What does a binder do with a phenylalanine that sits out on a loop, next to glycine and glutamine? That is the distinctive problem posed by this target, a DUF6894 family protein from an unclassified Bradyrhizobium. Beside the loop lie a strand surface and a helix whose face runs from greasy to acidic.

What is the target's sequence? It reads: MPRFHFDYHEAERVTGDEFGQEMHSVVAAHRMAMIALGEAVRDFTFAARPGTIAIVVRNDGGVLLTVSATVEQTEGETWTKEAAECRGL

And which 90-residue minibinder is the first parent? This one: DTHYFRISTDEDGSVDVTGELEIDGNSASLSLELPNGKELDFELDLDNRKTFNDIREELYDAYPDDEEEAFLIFFVILRKIRKARRKAAQ

How do the two meet? Two binder helices do most of the work. On the first, Asn53 and Arg56 pack on the target's Phe19, Arg49 pairs with its Glu18, and Tyr60 hydrogen-bonds to its Gln21. On the second, Phe71, Leu72 and Phe75 cover apolar target residues such as Phe6, Met32 and Ala36, while Arg79, Lys80 and Lys83 face the target's acidic Glu39 and Asp43.

How far can any of this be trusted? Every structure and every binding effect here comes from a computer model's estimate, not from an experiment.

How does the candidate carrying R79M and R86Y compare with the parent? It probably matches it, so the parent stays as it is. Both edits are on the second helix. Arg79 packs on the target's Tyr8 and Ala40 and forms salt bridges with Glu39 and Asp43; Met79 gives up the salt bridges but keeps the packing and adds Ala36. Tyr86 still packs on the target's Arg13, without the like charge Arg86 placed there. Perhaps the kept packing offsets the lost charge pairs.

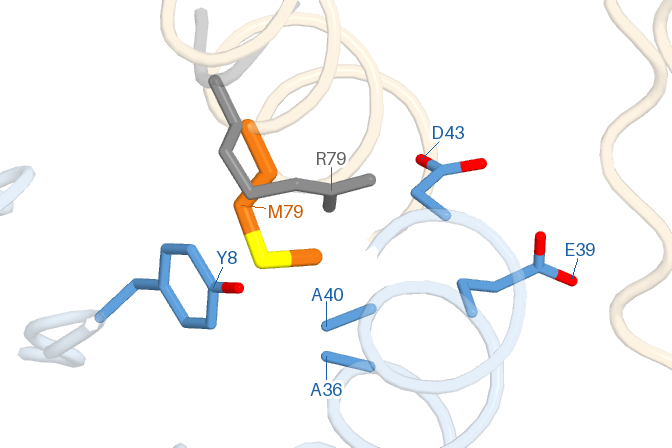
The edit R79M, with the old side chain in gray, the new one in orange, and the target's Tyr8, Ala36, Glu39, Ala40 and Asp43 in blue. Dashes in these pictures mark polar contacts in a single prediction; the discussion ignores those that don't recur across predictions.

Which is predicted to bind more strongly, the parent or a candidate with Y60E, L72M and K80I? The parent, by a wide margin, and it is kept. In the parent, Tyr60 hydrogen-bonds to the target's Gln21, Leu72 packs on Met32, Ile35 and Ala36, and Lys80 forms salt bridges with Glu39 and Asp43. The model finds no trustworthy pose for the candidate, so its new contacts can't be read. One inference is that uncharged Ile80 cannot answer the two acids, though the three edits are not separated.

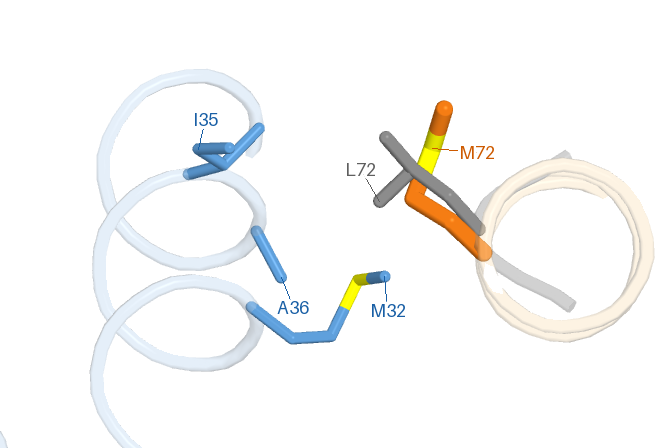
The edit L72M, laid onto the parent's pose, near the target's Met32, Ile35 and Ala36.

Do E67R and V76L together leave binding unchanged? No, predicted binding drops sharply, and the parent stands. Glu67 hydrogen-bonds to the target's Gln21, and Val76 packs on its Glu39; both sit on the second helix. With the edits, the predicted complex is too uncertain to show what replaces those contacts. Reversing the charge at 67 may upset the pairing with Gln21, but the leucine could equally be at fault.

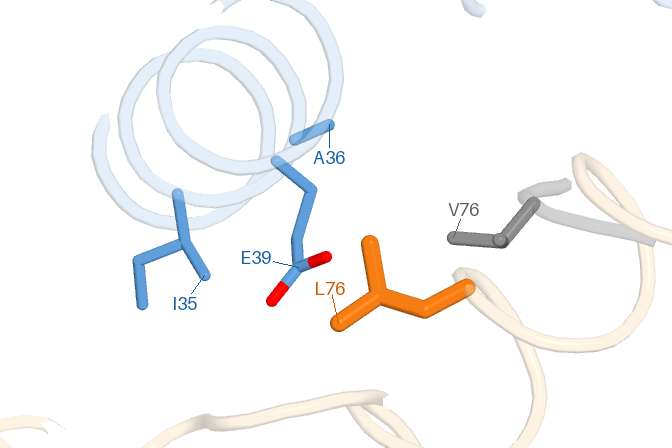
The edit V76L near the target's Ile35, Ala36 and Glu39.

Would you expect E67P, K80A and R82K to loosen the binder's hold on the target? Yes, the model expects it to loosen a great deal, so none of the three is carried forward. The parent's Glu67 bonds to the target's Gln21, Lys80 pairs with Glu39 and Asp43, and Arg82 packs on Thr15. No reliable pose emerges for the candidate. Proline is a poor fit inside a helix, which is a likely reason, while Ala80 also removes a useful charge.

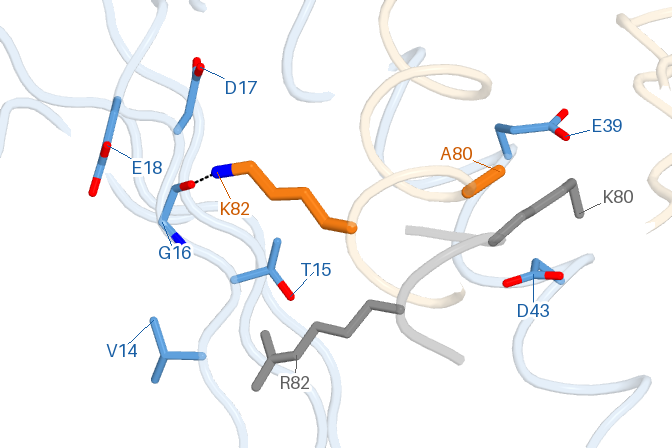
The edits R82K and K80A, with the target's Val14, Thr15, Gly16, Asp17, Glu18, Glu39 and Asp43.

Do L78V and K80R make this binder stickier to the target? Yes, stickier by the model's estimate, and both edits enter the new parent. Leu78 packs on the target's Thr15, whereas the shorter Val78 only grazes it. Arg80 keeps the salt bridges of Lys80 with the target's Glu39 and Asp43, and also packs on Asp43. Elsewhere, the binder's Phe71 now reaches the target's Met23. The fuller contact of Arg80 with the acids is a plausible source of the gain, though the edits came as a pair.

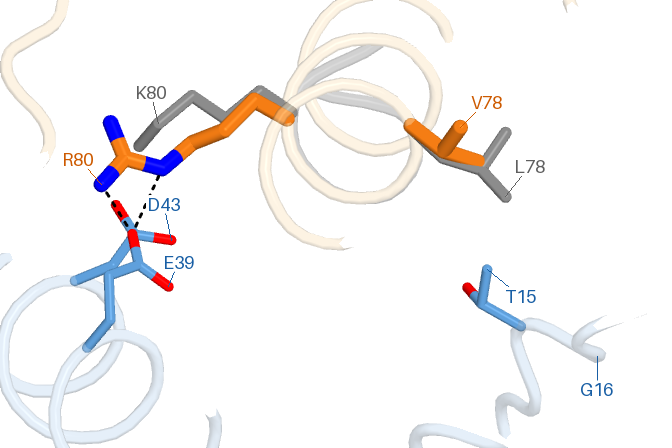
The edits K80R and L78V, with the target's Thr15, Gly16, Glu39 and Asp43.

How does a candidate with F71G, V76I and K83R fare against this parent? It is predicted to do far worse, and the parent is unchanged. Phe71 packs on the target's Phe6, Asp17, Gln21, Met23 and Met32; Gly71 hardly meets Gln21 and Met32. Ile76 still packs on Glu39, while Arg83 swaps the salt bridge of Lys83 with Asp43 for one with Glu10. The binder's Asn53 and Arg56 also lose the target's Phe19. Glycine has no side chain to fill the space, which probably matters most.

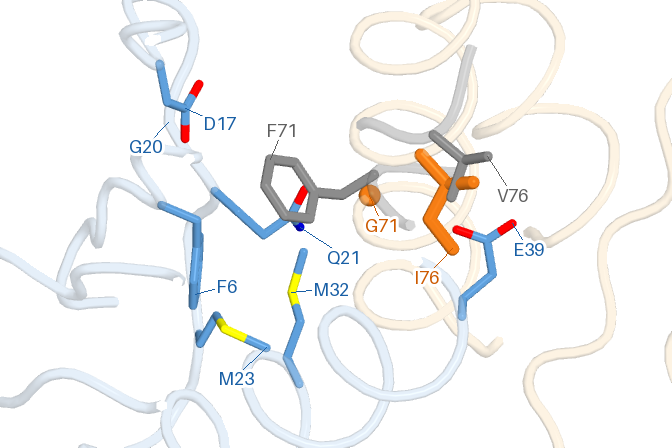
The edits F71G and V76I, with the target's Phe6, Asp17, Gly20, Gln21, Met23, Met32 and Glu39.

Rank R49H, F71L and R86Q against the parent: which should hold the target better? The parent, with a large predicted advantage, so it remains. Its Arg49 has no lasting contact in this model, Arg86 packs on the target's Arg13 despite their like charges, and Phe71 spans the patch from Phe6 to Met32. The candidate yields no dependable pose. Leucine lacks the flat aromatic ring of phenylalanine, a possible reason for the loss, but the other two edits can't be excluded.

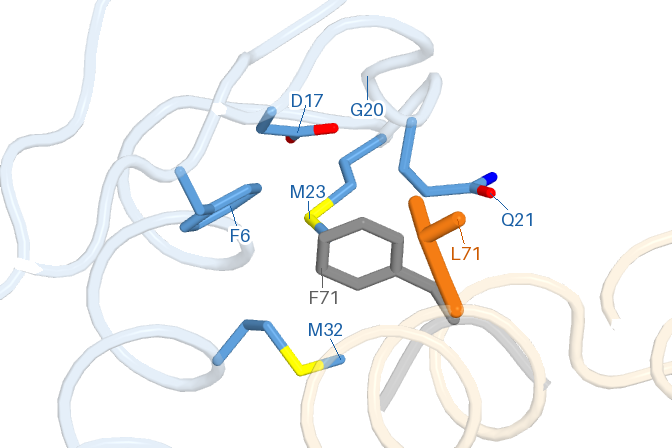
The edit F71L, laid onto the parent's pose, with the target's Phe6, Asp17, Gly20, Gln21, Met23 and Met32.

Is binding unchanged by R49K, F71Y and R80K? No, it is predicted to go down, though not drastically, and the parent is retained. Tyr71 gains a hydrogen bond to the target's Asp17 and touches Gly20, but loses Met23. Lys80 keeps both salt bridges with Glu39 and Asp43 and gives up the packing on Asp43. Residue 49 makes no steady contact either way. The thinner contact of Lys80 may contribute; the trial does not isolate it.

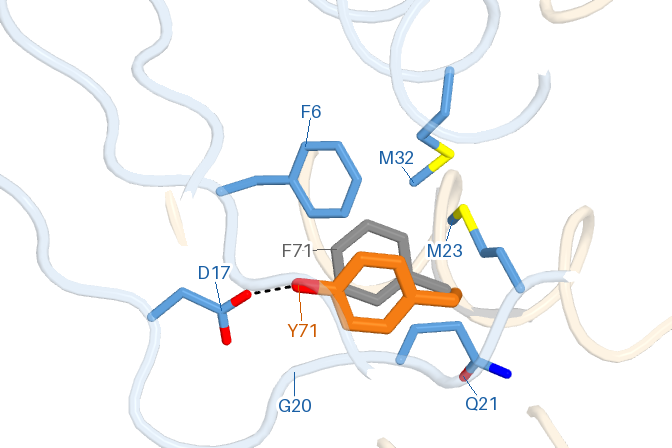
The edit F71Y, with the target's Phe6, Asp17, Gly20, Gln21, Met23 and Met32.

Would T9E, V78N and K83R be expected to weaken the binder's grip? Yes, the prediction is a weaker grip, and the parent carries on without them. Thr9, on a loop, packs on the target's Ile35; Glu9 finds no steady partner. Asn78 grazes Thr15 just as Val78 does. Arg83 again leaves the target's Asp43 for Glu10, and the binder's Phe74 loses Phe19. A charged side chain suits apolar Ile35 poorly, which may explain part of the drop.

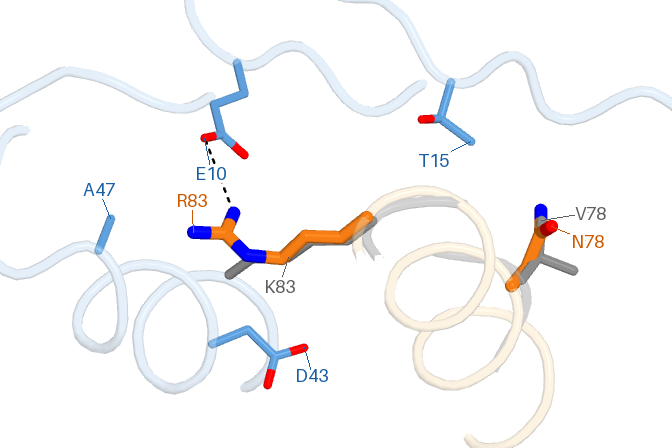
The edits K83R and V78N, with the target's Glu10, Thr15, Asp43 and Ala47.

Is the binder stickier with F71H and V76A? No, much less sticky according to the model, so Phe71 and Val76 stay. Phe71 covers the target's Phe6, Asp17, Gln21, Met23 and Met32, and Val76 packs on its Glu39. Because the candidate's pose is not reliable, there are no new contacts to weigh against these. The cause stays open, and neither edit can be blamed alone.

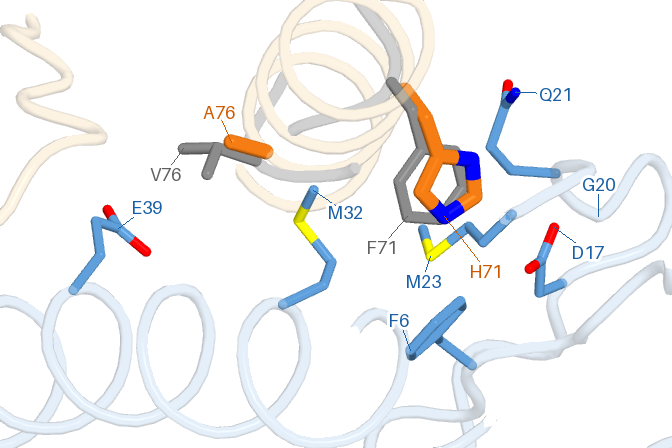
The edits F71H and V76A, laid onto the parent's pose, with the target's Phe6, Asp17, Gly20, Gln21, Met23, Met32 and Glu39.

What happens, relative to the parent, with F52Y, V76A and R82K? The candidate probably outperforms it, and all three edits are carried forward. On the first helix, Phe52 has no steady contact, whereas Tyr52 packs on the target's Phe19. Ala76 barely meets Glu39, where Val76 packed on it, and Lys82 packs on Thr15 as Arg82 did. Phe71 loses Met23. The new aromatic contact at Phe19 is a reasonable explanation, but not an isolated one.

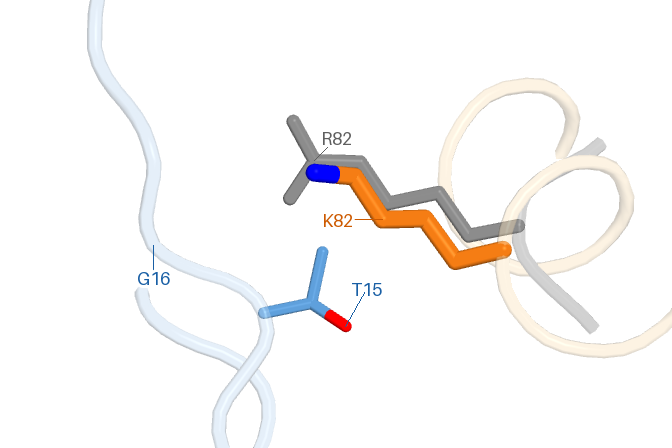
The edit R82K, with the target's Thr15 and Gly16.

Which is predicted to be the stronger binder, this new parent or a candidate with T9E, R80S and R86I? The parent, by far, and it is kept. Its Arg80 holds the target's Glu39 and Asp43 through salt bridges, Arg86 packs on Arg13, and Thr9 just brushes Ile35. The candidate's pose is too doubtful to interpret. Serine carries no charge to offer the two acids, so R80S is a natural suspect among the three.

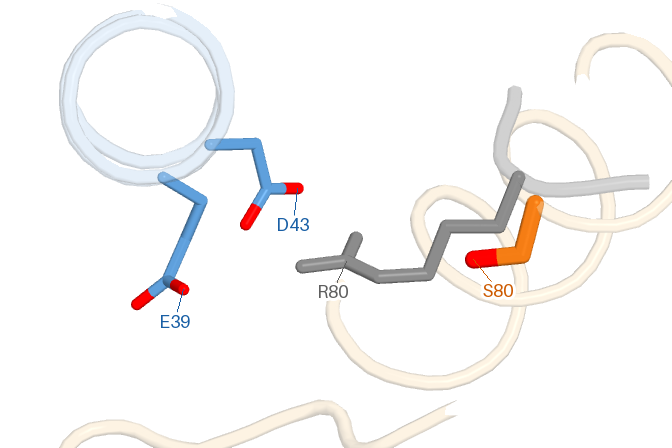
The edit R80S, with the target's Glu39 and Asp43.

Can F71Y, L72D and R80Y go in without changing binding? No, predicted binding falls steeply, and the parent stays. Phe71 packs on the target's Phe6, Gln21 and Met32; Leu72 packs on Met32, Ile35 and Ala36; Arg80 pairs with Glu39 and Asp43. No firm pose shows what the replacements do. Asp72 would put a negative charge against an apolar patch, a likely problem, and Tyr80 gives up a positive charge as well.

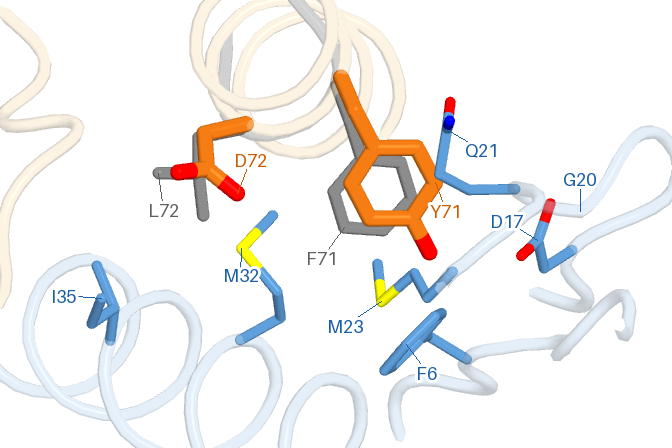
The edits F71Y and L72D, laid onto the parent's pose, with the target's Phe6, Asp17, Gly20, Gln21, Met23, Met32 and Ile35.

Should S8D, F71E and R80Y be expected to loosen the hold? Yes, severely, in the model's view, so the parent is untouched. The binder lands in a different pose, where Asp8, Glu71 and Tyr80 all lack steady contact with the target. Before, Ser8 only brushed Glu39, Phe71 packed on Phe6, Gln21 and Met32, and Arg80 paired with Glu39 and Asp43. Adding negative charge while removing a positive one probably suits this acidic neighborhood badly.

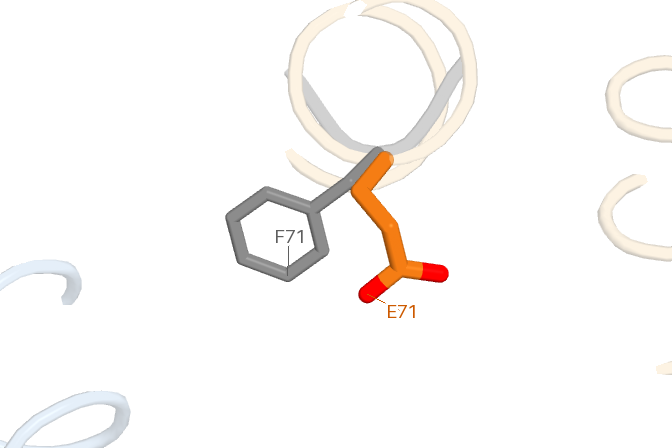
The edit F71E, with the old binder laid onto the new pose and no target residue close enough to be drawn.

Does the binder become stickier with R56H, F71H and F75L? Yes, stickier, the model predicts, and all three join the parent. His56 still packs on the target's Phe19, without the like charge Arg56 held near Arg3. His71 hydrogen-bonds to Asp17 and packs on Gly20, Gln21 and Met32, giving up Phe6. Leu75 packs on Phe6 and Asp17 but leaves Tyr8, Ala36 and Ile55. Easing the repulsion near Arg3 may help, though the credit belongs to the set.

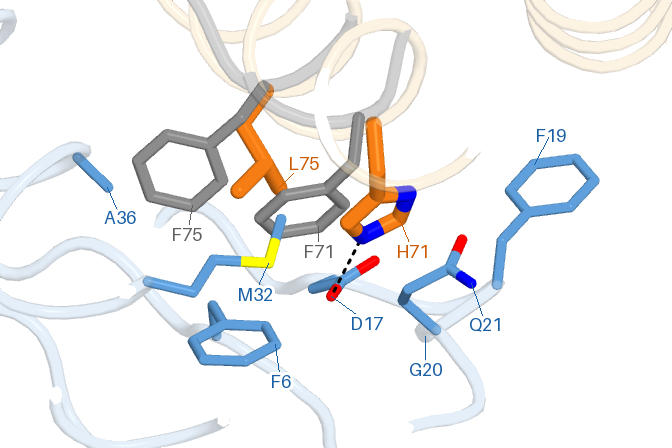
The edits F71H and F75L, with the target's Phe6, Asp17, Phe19, Gly20, Gln21, Met32 and Ala36.

How do E67P, H71Q and R80K together measure up to the parent? They probably underperform it by a large margin, and it stays in place. Pro67 only grazes the target's Gln21, where Glu67 formed a hydrogen bond. Gln71 keeps the bond to Asp17 and the packing on Gln21 and Met32, but not Gly20. Lys80 retains both salt bridges without the packing on Asp43. Since so much survives at 71 and 80, the helix-unfriendly proline is the likelier culprit.

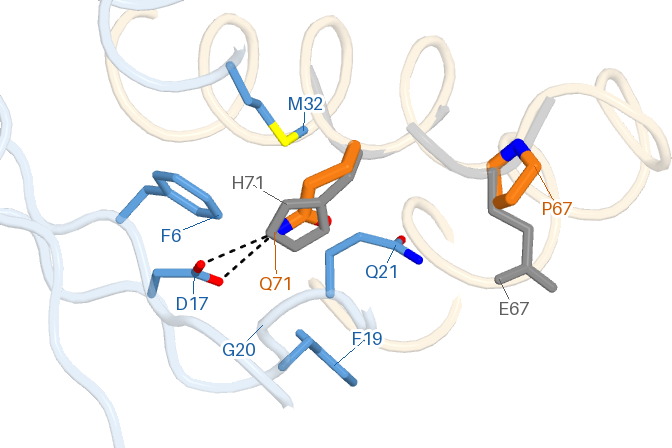
The edits H71Q and E67P, with the target's Phe6, Asp17, Phe19, Gly20, Gln21 and Met32.

Between the parent and a candidate with Y52L, R80Y and K83H, which appears stronger? The parent, very clearly in the prediction, so it is not replaced. Its Tyr52 lightly touches the target's Phe19, Arg80 pairs with Glu39 and Asp43, and Lys83 pairs with Asp43. The candidate has no pose solid enough to compare. Tyr80 is neutral and His83 is at most weakly charged, so the acids probably lose their partners.

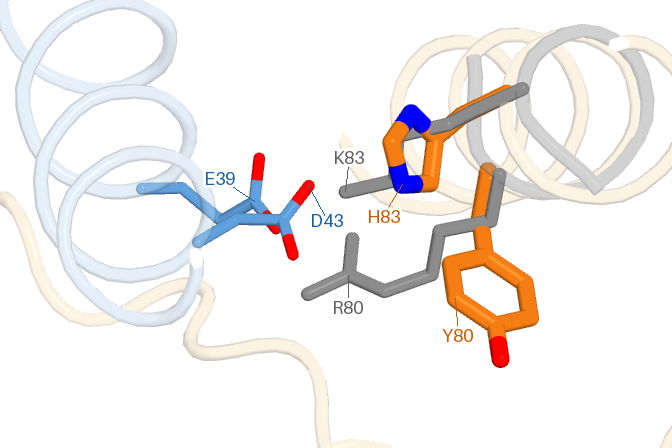
The edits R80Y and K83H, laid onto the parent's pose, with the target's Glu39 and Asp43.

So which design comes out best overall? The parent that took in R56H, F71H and F75L, which also carries F52Y, V76A, L78V, K80R and R82K. It is predicted to bind far better than the starting design, and its modelled interface is a confident one. Its sequence is: DTHYFRISTDEDGSVDVTGELEIDGNSASLSLELPNGKELDFELDLDNRKTYNDIHEELYDAYPDDEEEAHLIFLAIVRRIKKARRKAAQ

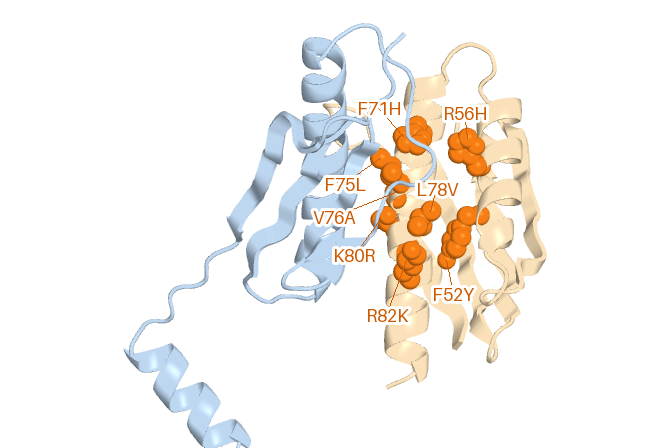
The whole complex, target in pale blue and binder in pale orange, with the side chains that differ from the start shown as orange spheres.

What, then, does this target want from a binder? The predictions favor positive charge opposite Glu39 and Asp43. At position 80, arginine looks best and lysine is a workable second, while every candidate with a neutral residue there fares far worse, always alongside other edits. Lysine at 83 fits Asp43; arginine there turns to Glu10 in candidates that lose ground. Position 79 is more forgiving, since methionine, tried together with R86Y, costs little.

What suits the loop around Phe19 and Gln21? Asn53, His56 and Phe74 pack on Phe19, and Tyr52 may add to them. Tyr60 and Glu67 bond to Gln21, and proline at 67 is best avoided. Position 71 seems to want an aromatic that fits its surroundings: phenylalanine and histidine both appear in favored designs, yet histidine also appears in a poor one, so context counts. Glycine, leucine, glutamate and glutamine there all belong to much weaker candidates.

And the greasy stretch at Met32, Ile35 and Ala36? It favors an apolar side chain at 72, where leucine is kept throughout and aspartate looks like a poor choice. Beside it, a small alanine at 76 is tolerated in the best design, while the larger leucine and isoleucine appear only in failing sets. Most of these edits were tried in company, so each lesson is a lead to test one change at a time.